Nanobody design against noranthrone monooxygenase from Clonostachys

Target sequence: MGDISANIGTKAAAVIAGSFLSGAMMSISINAVPVMMDTITDSPQLLNQWARTFYYGIRTFPAISVTTALLYGYIALNRSVVKRPWGIYVAAGVTTLTMVPFTWIFMDPTNQRLFILGADVASAQVVELSEVQSLIQKWSWLHITRSLFPLLGAAIGMFATVNHH

Starting nanobody: EVQLVESGGGLVQAGGSLRLFCAASGFDSDDLLLAWLRQAPGKRREWVALIIADVTILYADSVKDRFTISRDNAKNTVSLQMNSLKPEDTAIYFCARFDASYDFLWGQGTQVTVSS

Co-folded model of the target and the binder:
């Protein structure tokens, strides 16, 4: 009924999904942002590169985070049914999903400012490169911070798994 | 080539309403920003309404609660519903997009005149 070895695959999948998500997100701040900042000296082009990064990110990262959280929820339900510790897997899922309210509270104002600068470009207004760079740098720090939530969730899930919860 | 055509402008009395339309042939579904802009006589062009990445809608303070931007994906059109119009809303209104080609595109504009 409560098969612990059948569950090990699901636990591994959750930890791998959360770790992969964190790495994929971190890569943007560590690599992609420095590359665009070092190579693009045209404000409209830099804004476009950031906006494309944002667009593809909102189509993929939330989906992976929800999938990861659903895996932790499934594990927690399975552990609850067999009367084993389950709360730590809920904690892993909640930690992973914390990137969502973090985005709403801390990143959305910066996102809106960057898109407003895009509208200023469409209005044929001069947009200072240093202002675009400053906002993208702020965004990049917030983004790498946001990427730590699925990693911390994965650390919690791994701790639970190796301690035979 | 993508072409943007604005329509729906005209003369209206203060307090009235107009609905502007923006139609495009060859619209790219990857649009990152859709916008309505306006340029009043003797003033700089300014944005009035934005759709960002198909999810976030922003309005300039001067038109907030009076204008509503919307997109009709089935008809591939963007519209601007303008209510409670004021003489200071008199301008040429432009539809604009910022797309995957790294260019913003905008149409020829449609005149809106609000009489007192």
């Amino acid at each position: 009924m409560g098969d612990i070895s059948a569950n090990i695959g699901t636990k591994a999948a959750a930890v791998i999904a959360g770790s992969f998500l964190s790495g994929a997100m971190m890569s943007i701040s560590i690599n992609a942002v420095p590359v665009m900042m070092d190579t693009i000296t045209d404000s409209p082009q830099l804004l476009n590169q950031w906006a494309r990064t944002f667009y593809y990110g909102i189509r993929t990262f939330p989906a992976i985070s929800v999938t990861t959280a659903l895996l932790y929820g499934y594990i927690a339900l399975n552990r609850s049914v067999v009367k084993r510790p389950w709360g730590i897997y809920v904690a892993a899922g909640v930690t992973t999903l914390t990137m969502v309210p973090f985005t709403w509270i801390f990143m959305d104002p910066t996102n809106q400012r960057l898109f407003i600068l895009g509208a200023d470009v469409a209005s044929a207004q001069v947009v200072e490169l240093s202002e675009v760079q400053s906002l993208i740098q702020k965004w990049s720090w917030l983004h790498i911070t946001r990427s730590l939530f699925p990693l911390l969730g994965a650390a919690i899930g791994m701790f639970a798994t190796v301690n035979h919860h | 080539e993508v072409q943007l055509v604005e329509s729906g402008g005209g003369l209206v009395q203060a307090g009235g309403s107009l609905r502007l339309f923006c139609a495009a042939s060859g619209f790219d579904s990857d649009d990152l920003l859709l916008a309505w802009l306006r340029q009043a006589p003797g003033k700089r062009r300014e944005w009035v309404a934005l759709i960002i990445a198909d999810v976030t809608i922003l309005y300039a303070d001067s038109v907030k609660d009076r204008f509503t931007i919307s997109r009709d994906n089935a008809k591939n059109t963007v519209s601007l519903q303008m209510n409670s119009l004021k003489p200071e809303d008199t301008a040429i209104y432009f539809c604009a997009r910022f797309d995957a080609s790294y260019d913003f595109l905008w149409g020829q504009g449609t005149q809106v005149t609000v009489s007192s």

The site lay mainly on two helical stretches of the target, Asn48 to Arg59 and Asp108 to Ser123, and the loop after the second. At the start, the nanobody met the first stretch with CDR1 and CDR3, and the second mostly with CDR2 and its framework. Residues are numbered sequentially along each chain, not by an antibody scheme. All structures and effects on binding here are a prediction model's presumably reasonable guesses, not measurements.

Step 1. L33M, I52T and A100L together were predicted to boost binding. In CDR1, Leu33 had only grazed target Phe115, Gly118 and Ala119, whereas the longer, flexible Met33 settled against all three. Thr52 in CDR2 kept the contact with Phe115. In CDR3, Ala100 had hardly reached target Arg52, but Leu100 lay against Arg52 and Tyr55 and made a backbone hydrogen bond to Arg52. Elsewhere, binder Trp47 gained a backbone hydrogen bond to Ser123, and binder Asp54 met target Phe54. Fuller packing probably contributed, though no single mutation could be credited. This design became the incumbent, the best so far and the basis for further mutations.

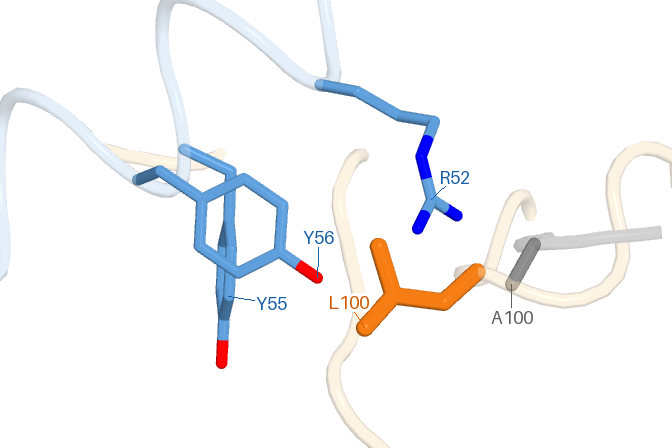
A100L beside target Arg52, Tyr55 and Tyr56, with the old side chain gray, the new one orange and target residues blue. In every panel, a dashed line is a polar contact in that particular model; the text goes by what most predictions agree on, which may be fewer bonds.

Step 2. T52W was expected to hurt. Binder Thr52 had touched only Phe115, while tryptophan also reached Ala51 and Gly118 and hydrogen-bonded to the Phe115 backbone. However, binder Asp54 lost target Phe54, and contacts shifted as far away as CDR3. The bulky ring may have displaced its neighbors, offsetting its own gains. Thr52 stayed.

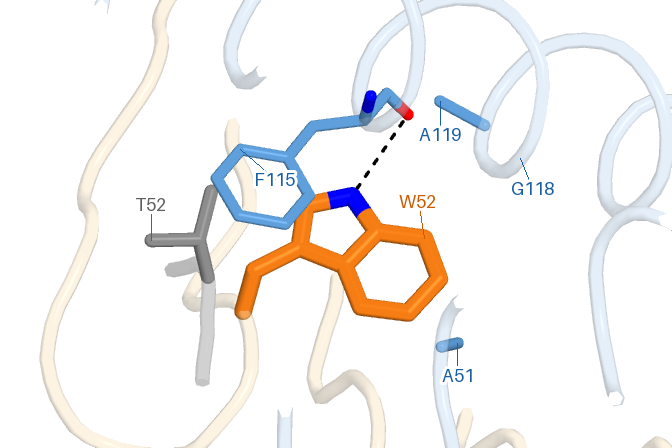
T52W with target Ala51, Phe115, Gly118 and Ala119.

Step 3. The pair L32A and F104Y was predicted to diminish binding sharply. Leu32 in CDR1 had nestled against target Ala51, Arg52 and Tyr55, but alanine made no lasting contact. In CDR3, Tyr104 kept Val121 and lost the phenylalanine's contact with Ala122. Removing leucine's nonpolar bulk seemed the likelier cause, although the two effects were not separated. Both mutations were dropped.

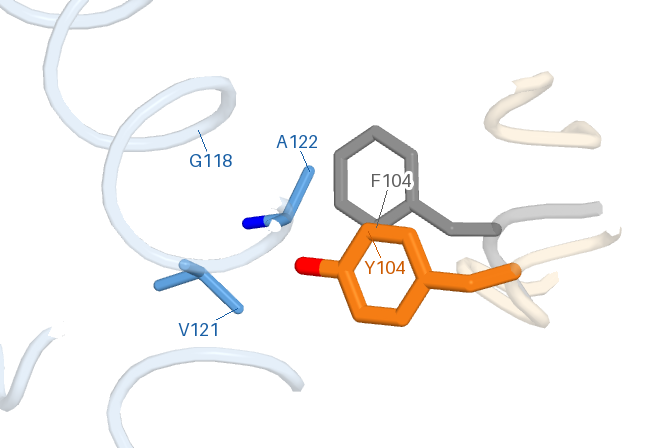
F104Y near target Gly118, Val121 and Ala122.

Step 4. L100W was expected to make little difference. Tryptophan still covered target Arg52 and Tyr55 and added Tyr56, but the backbone hydrogen bond to Arg52 disappeared. The wider contact and the lost bond may have canceled out, and the incumbent kept Leu100.

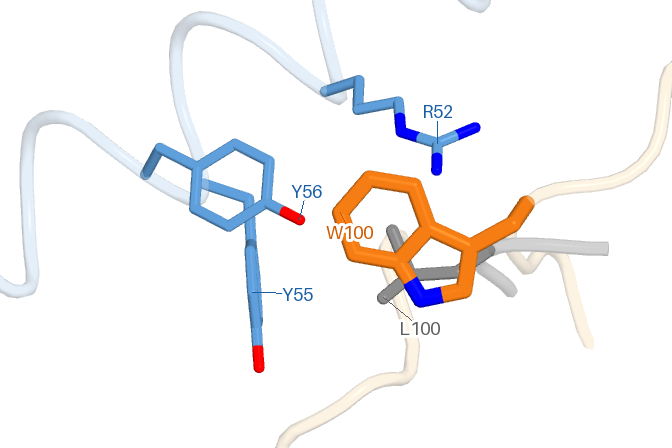
L100W alongside target Arg52, Tyr55 and Tyr56.

Step 5. F98Y with F104I left predicted binding about the same. In CDR3, Phe98 had rested on target Asn48; Tyr98 instead touched Gly118 and Ala122 and hydrogen-bonded to the Gly118 backbone. Ile104 held Ala122 but gave up Val121, and binder Leu50 picked up Ile116. The pair apparently traded one set of contacts for a comparable one and was not kept.

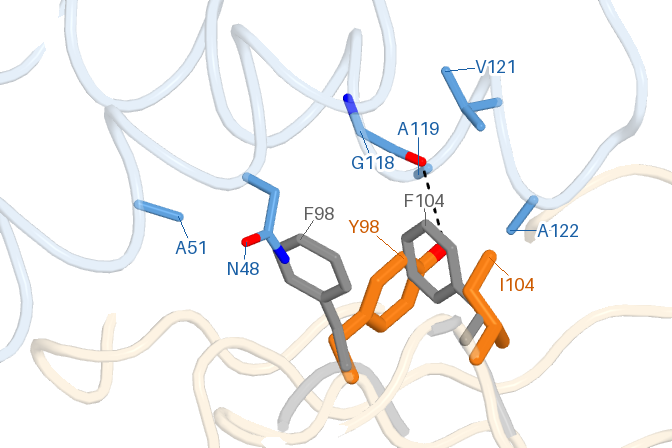
F98Y and F104I with target Asn48, Gly118, Val121 and Ala122.

Step 6. D54N was expected neither to help nor to hurt. Asp54 in CDR2 had touched target Phe54 while sitting near the similarly negative Asp108. Asparagine preserved the contact and removed the charge, so the lack of benefit suggested that any repulsion was mild. The incumbent stood.

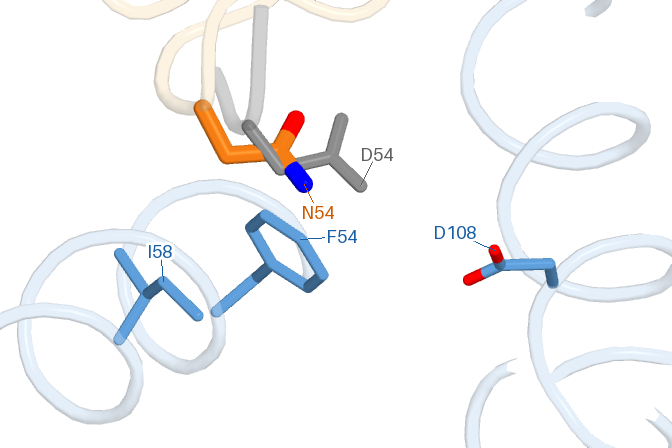
D54N near target Phe54, Ile58 and Asp108.

Step 7. Combining L32F and D54Y was predicted to diminish binding. Phe32 retained target Ala51 and Tyr55 but exchanged Arg52 for Phe115. Binder Tyr54 left target Phe54 for Tyr55 and Ile58. Either ring might have fitted less well than the residue it replaced, and neither was adopted.

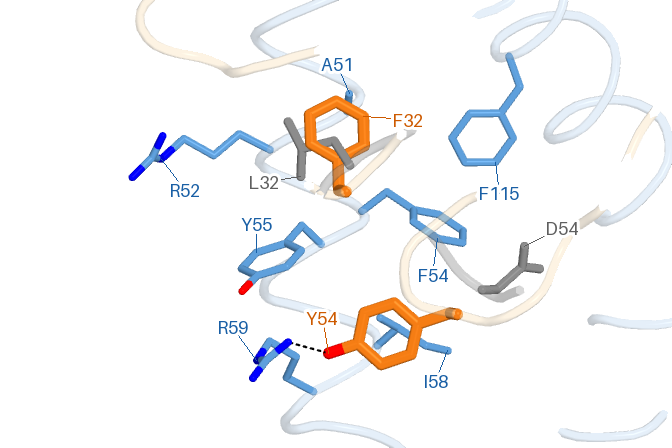
L32F and D54Y among target Ala51, Arg52, Phe54, Tyr55, Ile58 and Phe115.

Step 8. On its own, L32V was expected to hurt. Valine still touched target Ala51 and Tyr55 but, one carbon shorter than leucine, no longer reached Arg52. Alanine and phenylalanine had lost that contact too, suggesting that leucine's shape mattered as well as its hydrophobicity. Leu32 remained.

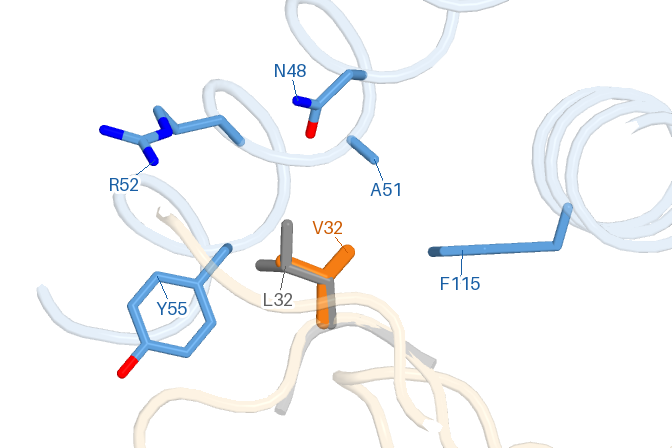
L32V facing target Ala51, Arg52 and Tyr55.

Step 9. L32E together with D54N was predicted to diminish binding severely. The model could not place this nanobody reliably, so there were no new contacts to interpret. Because D54N alone had been neutral, suspicion fell on Glu32. Despite the nearby positive Arg52 of the target, a carboxylate probably suited leucine's largely nonpolar niche poorly. The pair was discarded.

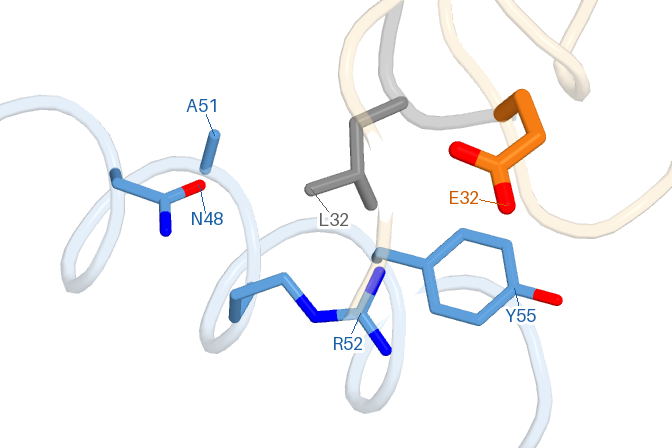
L32E with target Asn48, Ala51, Arg52 and Tyr55.

Step 10. A53P was expected to help. Alanine and proline at this CDR2 position both touched target Phe54 and Phe115, so the contacts did not explain the gain. Proline restricts the backbone and may have steadied the loop against the two aromatic rings. This design became the incumbent.

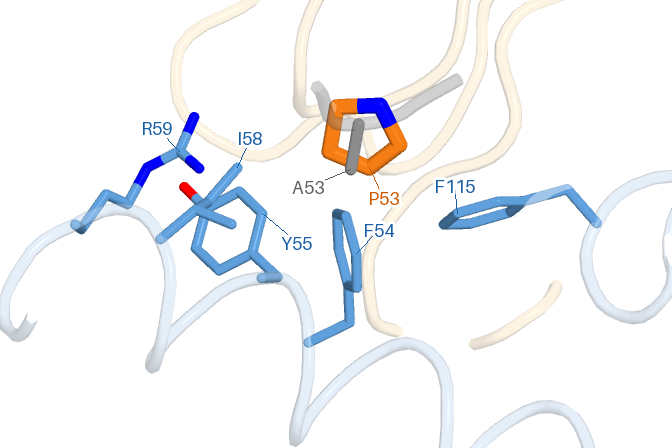
A53P beside target Phe54, Tyr55 and Phe115.

Step 11. Y102T had no clear effect on predicted binding. Tyr102 in CDR3 had leaned on target Pro44 and Asn48, whereas threonine merely brushed Asn48. The ring's contacts therefore seemed dispensable, but the mutation offered no advantage and was not retained.

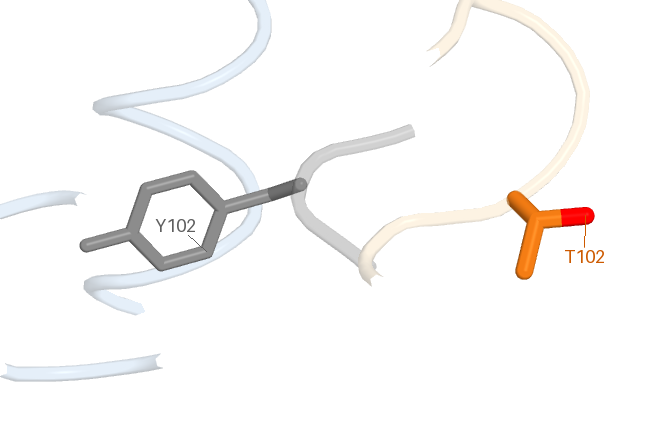
Y102T, with the old binder laid onto the new pose and no target residue close enough to be drawn.

Step 12. L58I and Y102G were jointly predicted to boost binding. Ile58 in CDR2 touched target Gln112 and Ile116 just as leucine had. Gly102 lost Pro44 and only skimmed Asn48. Elsewhere, binder Pro53 gained Tyr55 and binder Asp54 gained target Ile58. CDR2 may have seated more closely, through isoleucine's different branching or glycine's freedom in CDR3. Both mutations entered the incumbent.

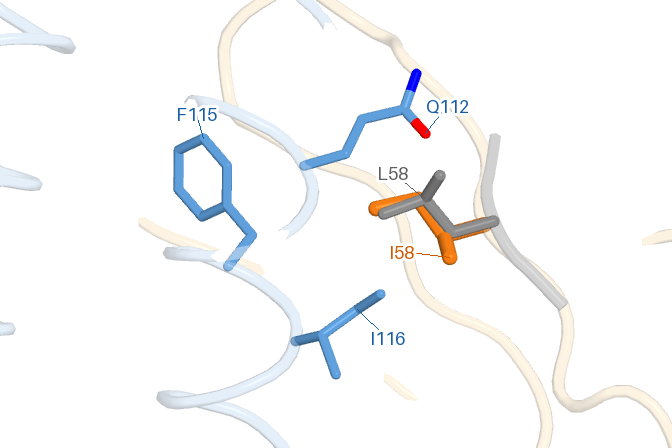
L58I against target Gln112, Phe115 and Ile116.

Step 13. P53K was expected to hurt badly. Proline had contacted target Phe54, Tyr55 and Phe115; lysine kept only Tyr55 and brought its positive charge close to Arg59. Binder Leu32 also lost Arg52, Leu50 lost Ile116, and Arg45 lost a hydrogen bond to the Ala122 backbone. Poorer packing and charge repulsion plausibly unsettled the wider interface. Pro53 was retained.

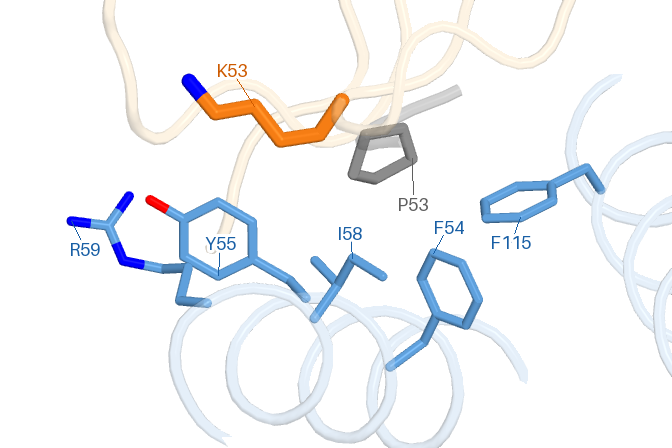
P53K near target Phe54, Tyr55, Arg59 and Phe115.

Step 14. Introducing M33Q and L100P was predicted to diminish binding. Gln33 touched target Phe115 and hydrogen-bonded to its backbone, but gave up methionine's contacts with Gly118 and Ala119. Pro100 lost both the packing and the backbone hydrogen bond with Arg52, bonding to Asn48 instead. Binder Ser29 and Leu32 also let go of Tyr55. The new polar bonds apparently did not repay these losses, and neither mutation was carried forward.

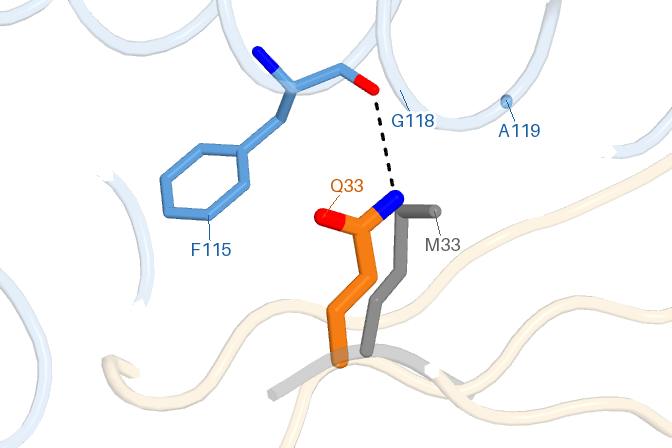
M33Q with target Phe115, Gly118 and Ala119.

Step 15. F98K was expected to help. Lysine preserved phenylalanine's contact with target Asn48 and added a hydrogen bond to it, a natural pairing of an amine with an amide. That bond may have outweighed two losses, the backbone hydrogen bond between binder Ser29 and Tyr55 and the contact of binder Leu50 with Ile116. Lys98 joined the incumbent.

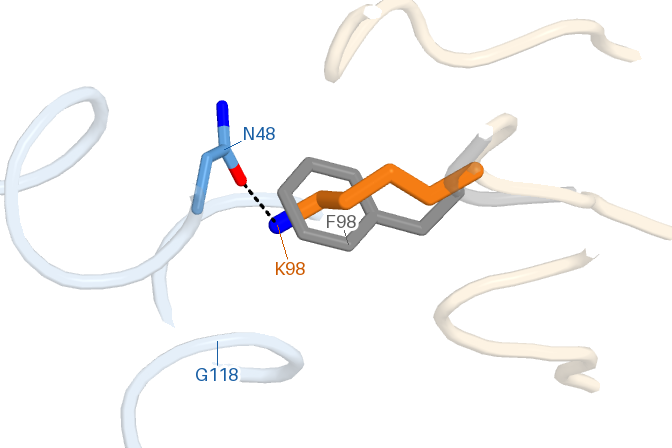
F98K near target Asn48 and Gly118.

The design from step 15 was the best overall, carrying L33M, I52T, A53P, L58I, F98K, A100L and Y102G. It was predicted to bind far better than the starting nanobody, and its interface was modelled with confidence.

Final nanobody: EVQLVESGGGLVQAGGSLRLFCAASGFDSDDLMLAWLRQAPGKRREWVALITPDVTIIYADSVKDRFTISRDNAKNTVSLQMNSLKPEDTAIYFCARKDLSGDFLWGQGTQVTVSS

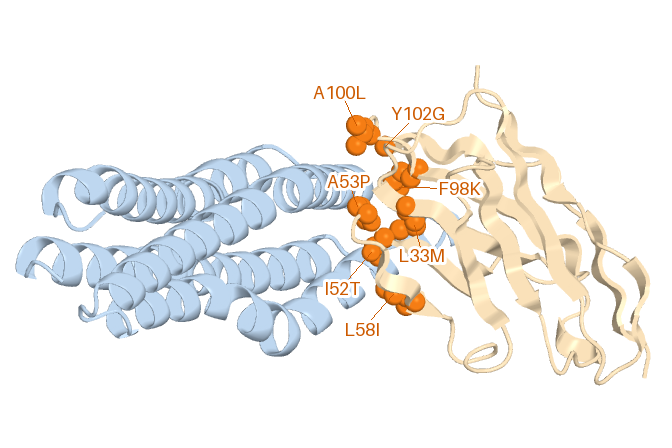
The final complex, with the target pale blue, the binder pale orange and the side chains that differ from the start as orange spheres.

For this target, the predictions favored well-fitted nonpolar side chains with a few hydrogen bonds around them. The clearest preferences were binder Leu32 against target Ala51, Arg52 and Tyr55, Pro53 against Phe54, Tyr55 and Phe115, and Lys98 bonded to Asn48. Met33 over Phe115, Gly118 and Ala119, a modest side chain such as Thr52 beside Phe115, Ile58 on Gln112 and Ile116, and a large hydrophobe at position 100 completed the pattern, although these were introduced only in combinations. Position 102 needed no aromatic ring. The unmutated framework residues Arg44, Arg45 and Trp47 supplied hydrogen bonds along the target from Asp120 to Ala124.

On the binder, the predictions argued against shrinking, enlarging or charging position 32, placing tryptophan at 52, putting a positive charge at 53 near target Arg59, and pairing glutamine at 33 with proline at 100.